Side-chain changes in a nanobody designed against a PadR regulator

The target is a bacterial transcriptional regulator of the PadR family: MKKEPAGKADVLQGTLILLVLRTLNALGPLHGYGIARRIEQISEELLQLNQGTLYPALLRMEQEGWIASEWGASEKNRKAKFYSITASGRRQLARETEDWRRMASTIDRFLGAIPDNLAKDVS

The starting binder is a nanobody (VHH): QVQLVESGGGLVRTGGSLRLSCAASGSSGRILAFKWYRQAPGLQREWIATIYIGDGIYYASSVEGRFTGSRENEETVYLYLNNLEPEDTAVYYCEVVLRDGLVGYWGQGTQVTVSS

The site combines a helical face of the target (Arg22, Ala26, Leu27, Arg38, Gln41, Ile42), the loop from Gly28 to His31, and a region of strands and loop that includes Ala73, Ser74, Glu75 and Phe82. The binder's CDR1 and CDR3 meet the helices, while CDR2 reaches from Arg38 to the strands. Numbering is sequential along each chain, not by an antibody scheme.

All structures and binding effects here come from computation rather than measurement. Each variant is built on, and compared with, the best design so far.

Variant 1. Y59F and L102I are made together. Binder Tyr59 pairs its backbone with target Ala73 and rests on Glu75; binder Leu102 packs against target Arg22, Ala26 and Ile42, with a backbone hydrogen bond to Arg22. In this variant, the binder's predicted hold on the target is weaker. No reliable pose emerges, and the two effects cannot be separated.

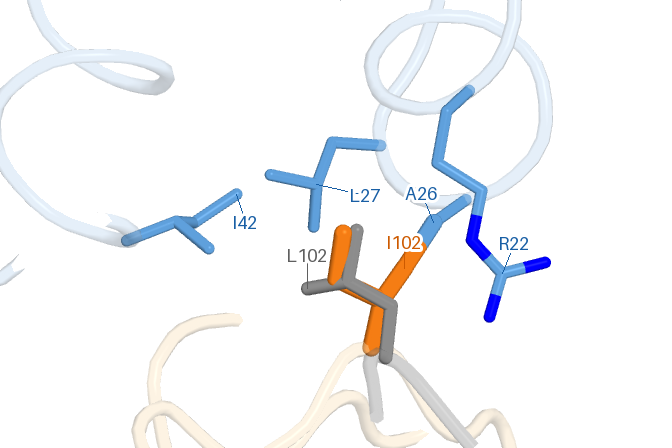
L102I beside target Arg22, Ala26, Leu27 and Ile42, with the old side chain gray, the new one orange and target residues blue. The close-ups each come from a single predicted structure, whose polar contacts are dashed; the description keeps to bonds found in a majority of the models.

Variant 2. D55W and Y58L change CDR2, where Asp55 forms a salt bridge with target Arg38 and Tyr58 lies against target His31, Ser74 and Phe82. Where both are made, predicted affinity drops sharply. The binder's placement becomes uncertain. Losing the charge pair is a plausible cause, but either change could be responsible.

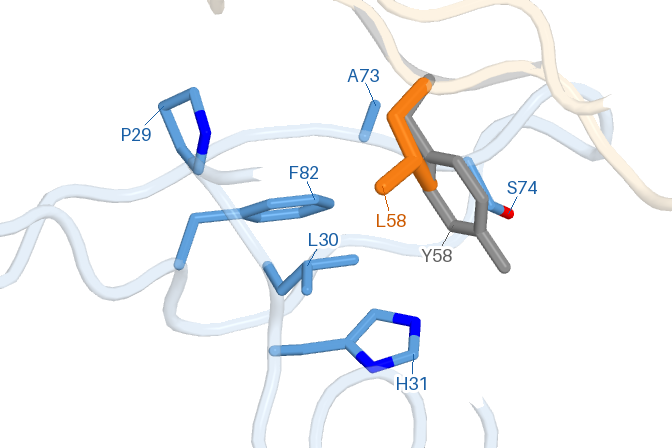
Y58L, laid onto the earlier design's pose, near target His31, Ser74 and Phe82.

Variant 3. Y59H alone replaces the tyrosine that meets target Ala73 and Glu75. After Y59H, the predicted affinity is about the same. The histidine makes no lasting contact, which suggests that Tyr59 contributes little.

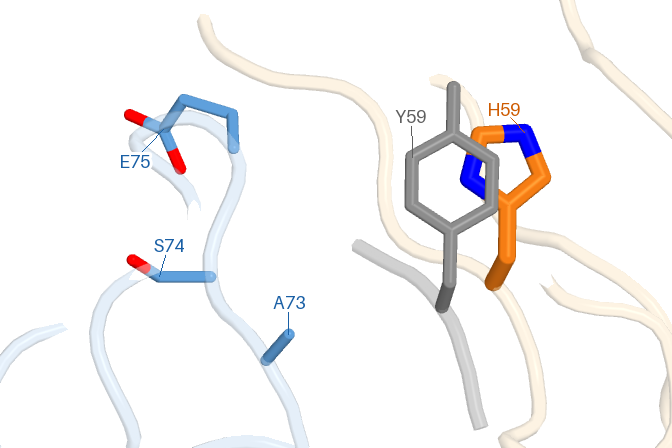
Y59H beside target Ala73, Ser74 and Glu75.

Variant 4. I57D alters a CDR2 residue whose backbone hydrogen-bonds to that of target Glu75. In the I57D variant, the modelled hold is essentially unchanged. Asp57 has no persistent partner, so this backbone link seems dispensable here.

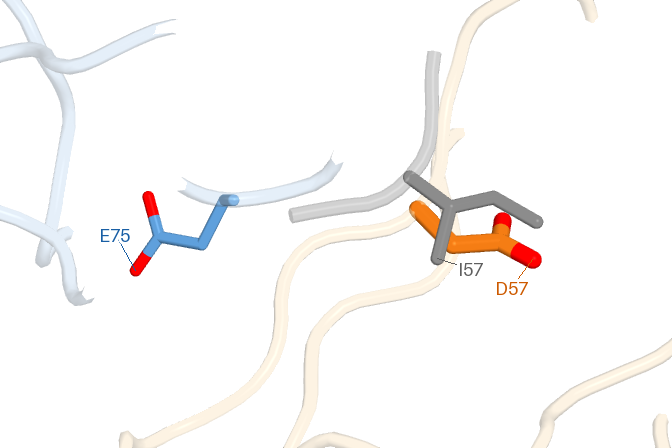
I57D beside target Glu75.

Variant 5. Y58F and Y59M change the neighboring tyrosines, the first on target His31, Ser74 and Phe82, the second on Ala73 and Glu75. Where these are made, predicted affinity is roughly preserved. Phe58 keeps His31 and Phe82, while Met59 makes no stable contact. The hydroxyl at 58 appears optional.

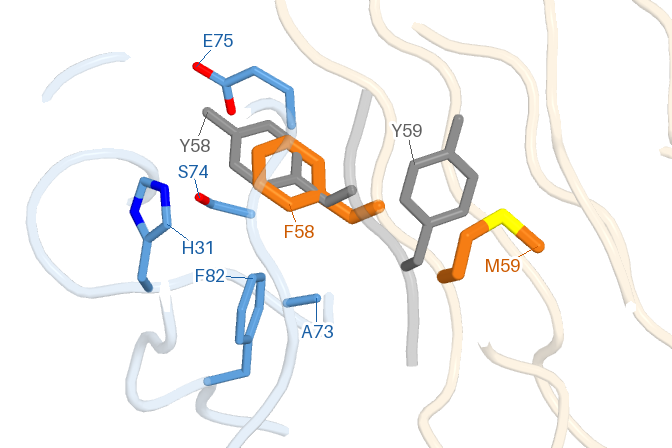
Y58F and Y59M near target His31, Ala73, Ser74, Glu75 and Phe82.

Variant 6. K35W is paired with Y58D. Binder Lys35 hydrogen-bonds to the backbone of target Ala26 and Gly28 and leans on Leu27; Tyr58 covers target His31, Ser74 and Phe82. After these changes, the predicted affinity is much lower. No trustworthy pose remains. Tryptophan probably cannot mimic lysine's slender reach to the backbone, and aspartate brings charge to an aromatic patch; either could do the damage.

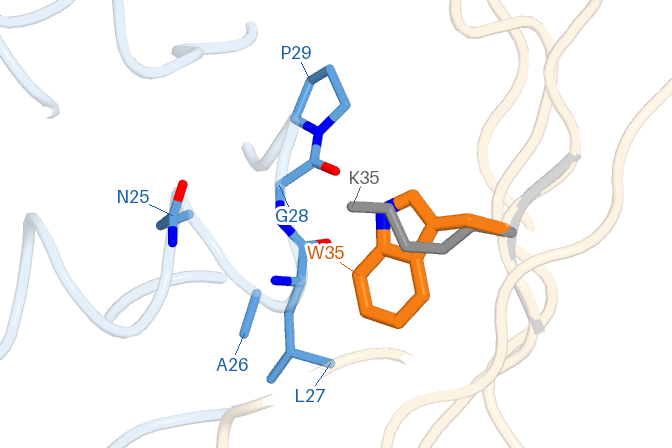
K35W, laid onto the earlier design's pose, near target Ala26, Leu27 and Gly28.

Variant 7. L32I swaps isomers in CDR1, where Leu32 packs against target Leu27 and Gln41. In the L32I variant, the predicted hold is stronger. Ile32 keeps both partners and adds target Ile42, so its branching may fit this hydrophobic surface more closely. L32I is carried forward.

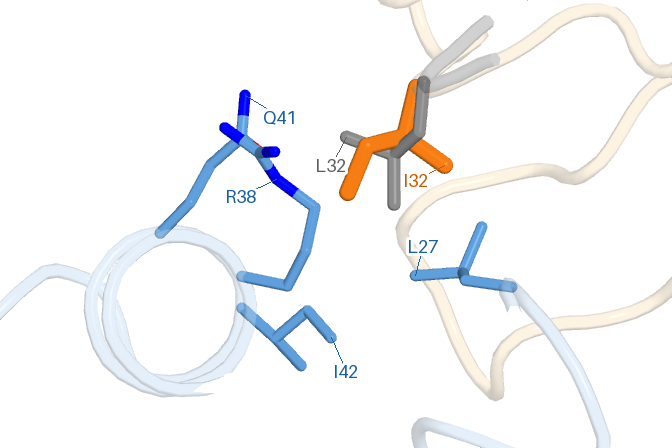
L32I among target Leu27, Arg38, Gln41 and Ile42.

Variant 8. K35N and Y58Q replace the lysine bonded to target Ala26 and Gly28 and the tyrosine now resting on target His31 and Phe82. Where both are made, predicted affinity falls steeply. The pose is unresolved. Asparagine may be too short and glutamine too polar, though neither is tested alone.

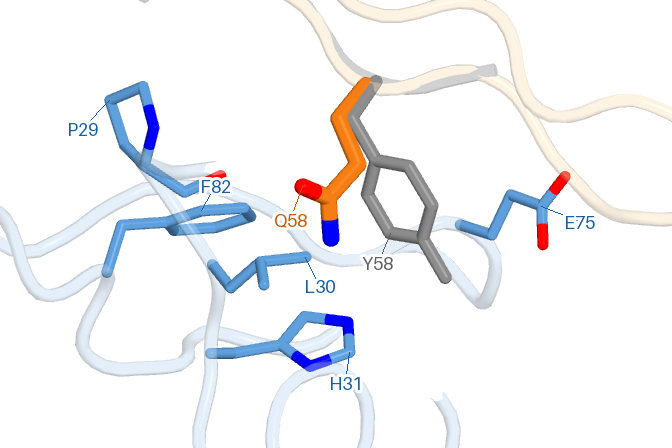
Y58Q, laid onto the earlier design's pose, near target Leu30, His31 and Phe82.

Variant 9. Y58R comes with L102Y. Tyr58 touches target His31 and Phe82, and Leu102 sits among target Arg22, Ala26 and Ile42. After the pair, the computed affinity is far lower. With no dependable pose, charge at 58 and crowding at 102 are both possible explanations.

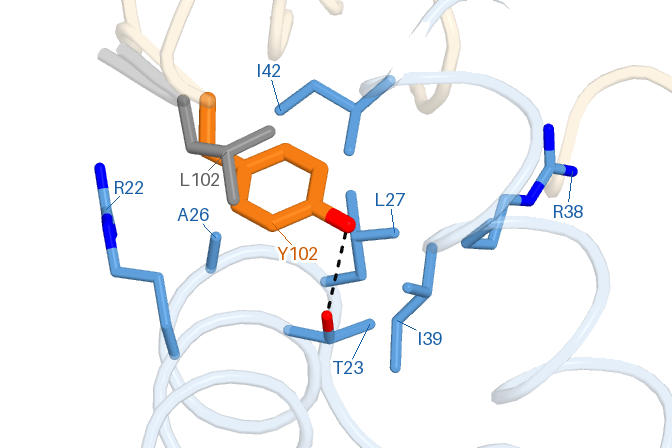
L102Y near target Arg22, Ala26, Leu27 and Ile42.

Variant 10. Y52F removes the hydroxyl from a CDR2 tyrosine that hydrogen-bonds to the backbone of target Leu27 and packs against Leu30 and Arg38. In the Y52F variant, the modelled hold is stronger. The bond is gone, but Phe52 packs against all three residues, and binder Tyr58 gains target Leu30. A hydrogen bond may not repay the cost of stripping water from a hydroxyl among leucines. Y52F is kept.

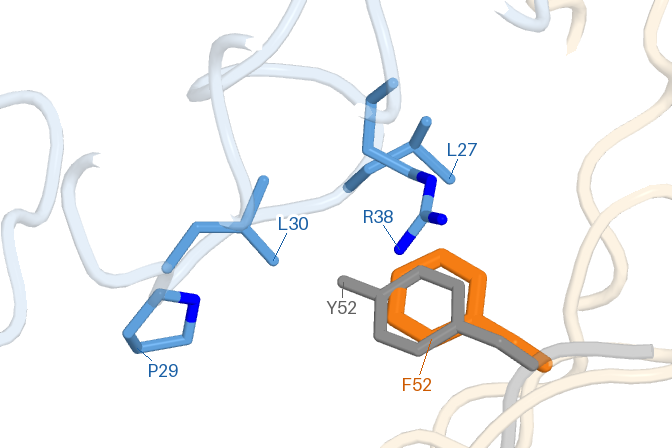
Y52F among target Leu27, Pro29, Leu30 and Arg38.

Variant 11. K35F alone replaces the lysine that lies on target Leu27 and bonds to the backbone of Ala26 and Gly28. Where K35F is made, predicted affinity plunges. The binder has no well-defined placement. The likely reason is that a ring cannot donate the hydrogen bonds that lysine offers to backbone carbonyls.

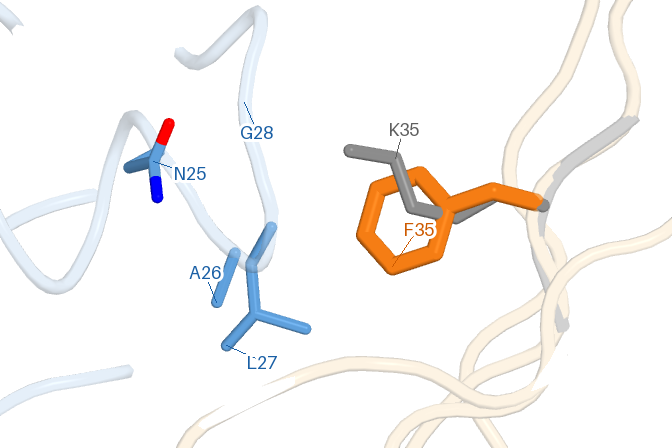
K35F, laid onto the earlier design's pose, near target Ala26, Leu27 and Gly28.

Variant 12. Y58I replaces the ring now packed against target Leu30, His31 and Phe82. After Y58I, the expected affinity is about the same. Ile58 only grazes target Pro29, Leu30 and Phe82. The contacts do not explain this tolerance, but a ring is apparently not essential.

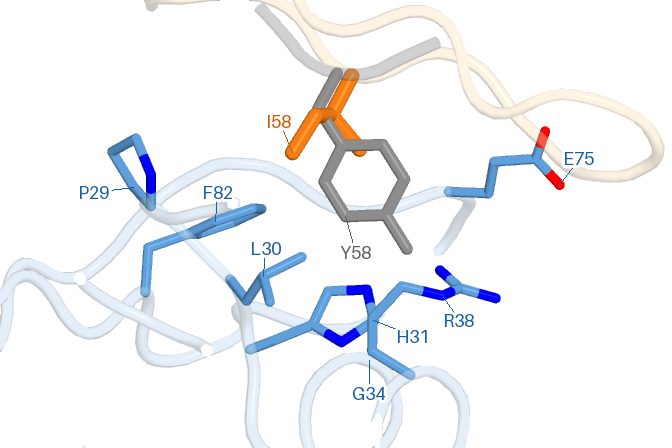
Y58I near target Pro29, Leu30, His31 and Phe82.

Variant 13. F52L exchanges the ring lying on target Leu27, Leu30 and Arg38 for a smaller hydrophobic group. In the F52L variant, the predicted hold is much weaker. Leu52 misses Leu27, and binder Tyr58 loses target Leu30. This position seems to need a broad, flat side chain to span its partners.

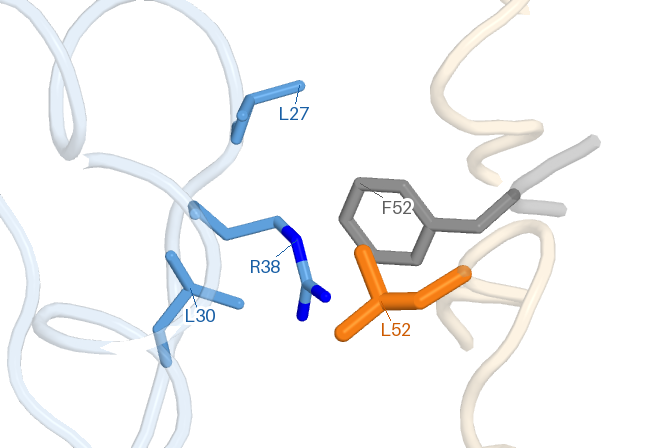
F52L beside target Leu27, Leu30 and Arg38.

Variant 14. L102F enlarges the CDR3 residue that packs against target Arg22, Ala26 and Ile42 and bonds through its backbone to Arg22. Where L102F is made, predicted affinity slips. Phe102 adds target Leu27 but loses the hydrogen bond; elsewhere, binder Ile32 loses target Gln41 and binder Glu64 gains target Ala73. The larger ring may nudge the binder out of its preferred seat.

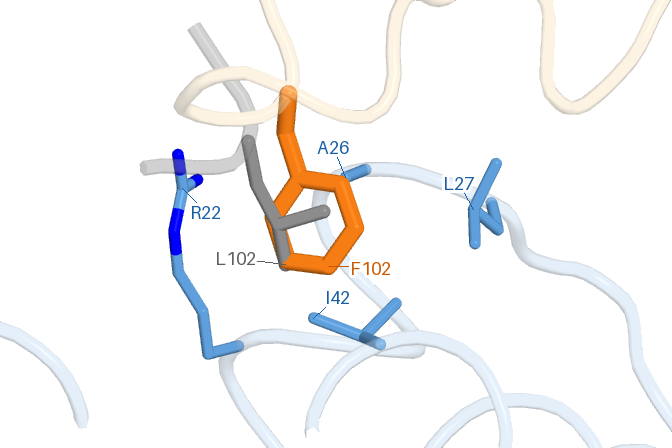
L102F among target Arg22, Ala26, Leu27 and Ile42.

Variant 15. F52Y is combined with V103L. Phe52 rests on target Leu27, Leu30 and Arg38, while Val103 in CDR3 just brushes target Arg22. After both, the predicted affinity is lower. Tyr52 keeps the packing and regains the bond to Leu27, and Leu103 has no regular contact. Variant 10 points to the restored hydroxyl, although V103L may contribute.

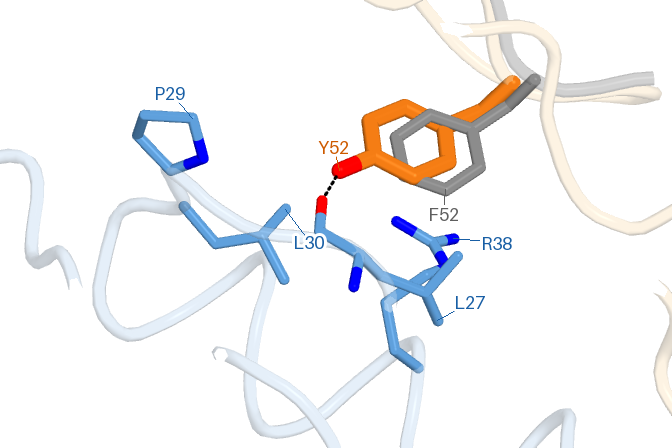
F52Y among target Leu27, Pro29, Leu30 and Arg38.

Variant 16. V103I lengthens the valine that skims target Arg22. In the V103I variant, the computed hold is about unchanged. Ile103 is equally peripheral, presumably too distant for the extra carbon to matter.

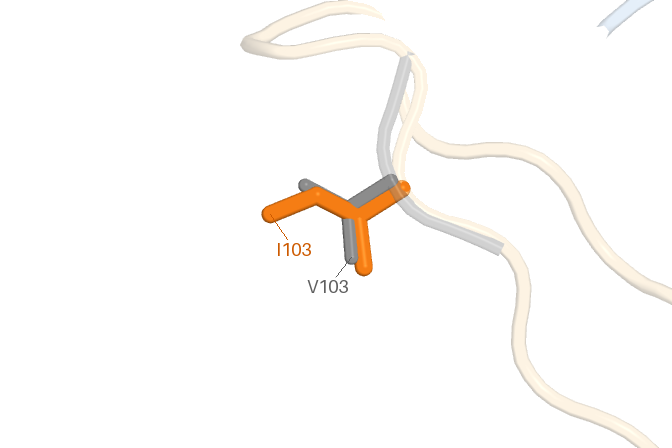
V103I, with no target residue close enough to be drawn.

Variant 17. G56E and R99L are made together. Gly56 in CDR2 has no consistent target contact, and Arg99 in CDR3 lightly touches target Gln41 and Ile42. Where they are made, predicted affinity climbs. Glu56 hydrogen-bonds to target His31 and Ser74, and Leu99 packs against Gln41 and Ile42. Binder Ile57 also gains packing and a backbone bond with target Glu75, and Tyr58 regains target Ser74. Both new side chains appear to suit their surroundings, so neither gets sole credit. Both are carried forward.

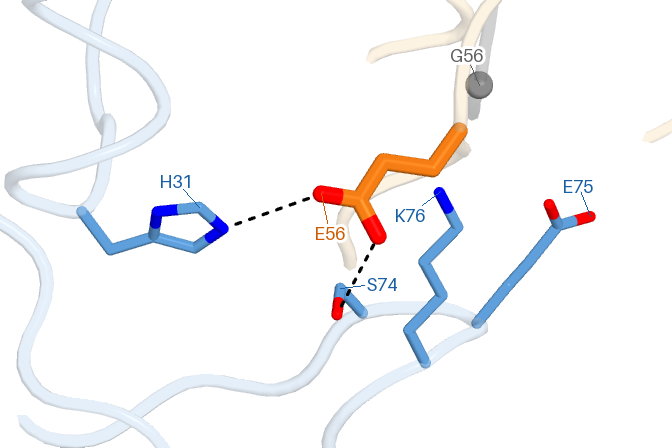
G56E near target His31, Ser74, Glu75 and Lys76.

Variant 18. Y58E replaces a tyrosine that now packs against target Leu30, His31, Ser74 and Phe82 and hydrogen-bonds to His31. After Y58E, the predicted affinity is much lower. Glu58 keeps only that bond and Phe82. Binder Glu56, Ile57 and Leu99 also lose their bond to target Ser74, packing on Glu75 and packing on Gln41, respectively. Since isoleucine was tolerated, charge on this largely nonpolar patch is the likelier problem than losing the ring.

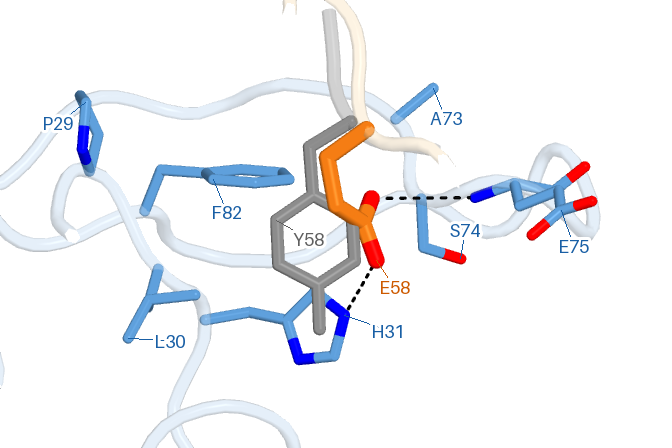
Y58E near target Leu30, His31, Ser74 and Phe82.

Variant 19. F52E puts an acid in place of the ring on target Leu27, Leu30 and Arg38. In the F52E variant, the modelled hold is far weaker. Glu52 forms a salt bridge with Arg38, and binder Asp55 gains one with target Arg37, but position 52 loses both leucines and binder Ile32 loses target Gln41. New charge pairs apparently cannot replace the hydrophobic packing.

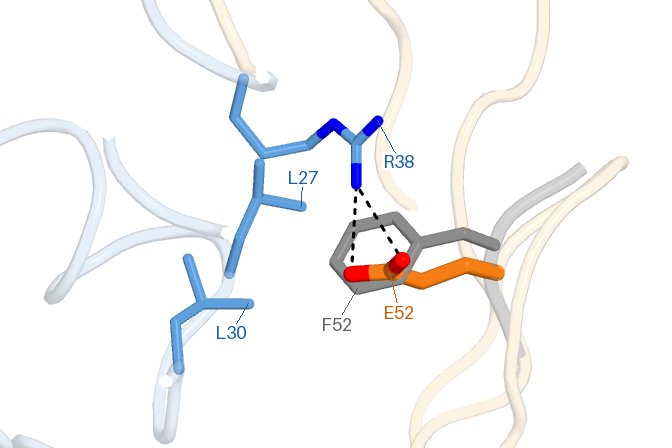
F52E beside target Leu27, Leu30 and Arg38.

The best design overall is variant 17, which carries L32I, Y52F, G56E and R99L, has a confidently modelled interface and is predicted to bind far better than the start: QVQLVESGGGLVRTGGSLRLSCAASGSSGRIIAFKWYRQAPGLQREWIATIFIGDEIYYASSVEGRFTGSRENEETVYLYLNNLEPEDTAVYYCEVVLLDGLVGYWGQGTQVTVSS

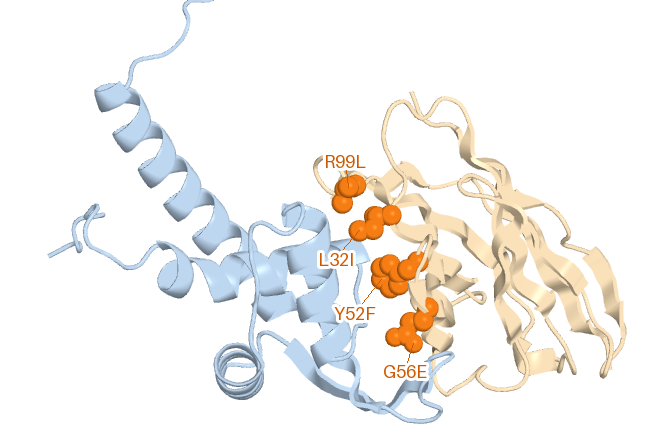
The whole final complex, with the target pale blue, the binder pale orange and side chains that differ from the start as orange spheres.

The predictions favor hydrophobic cover on the target's helices and adjoining loop: phenylalanine at binder position 52 across target Leu27, Leu30 and Arg38, isoleucine at 32 on Leu27 and Gln41, and leucine at 102 against Arg22, Ala26 and Ile42. They also favor lysine at 35, bonded to the target backbone, and a tyrosine, phenylalanine or isoleucine at 58 near target Phe82. Glu56, facing target His31 and Ser74, and Leu99, on Gln41 and Ile42, are supported only as a pair. Asp55 retains its salt bridge with target Arg38 but is never changed alone. Binder positions 57, 59 and 103 tolerate the single changes tried.

The predictions argue against a ring at 35 or 102, a smaller or charged side chain at 52, and an acid at 58. At 52, they favor a plain aromatic ring even over side chains that add a hydrogen bond or a salt bridge.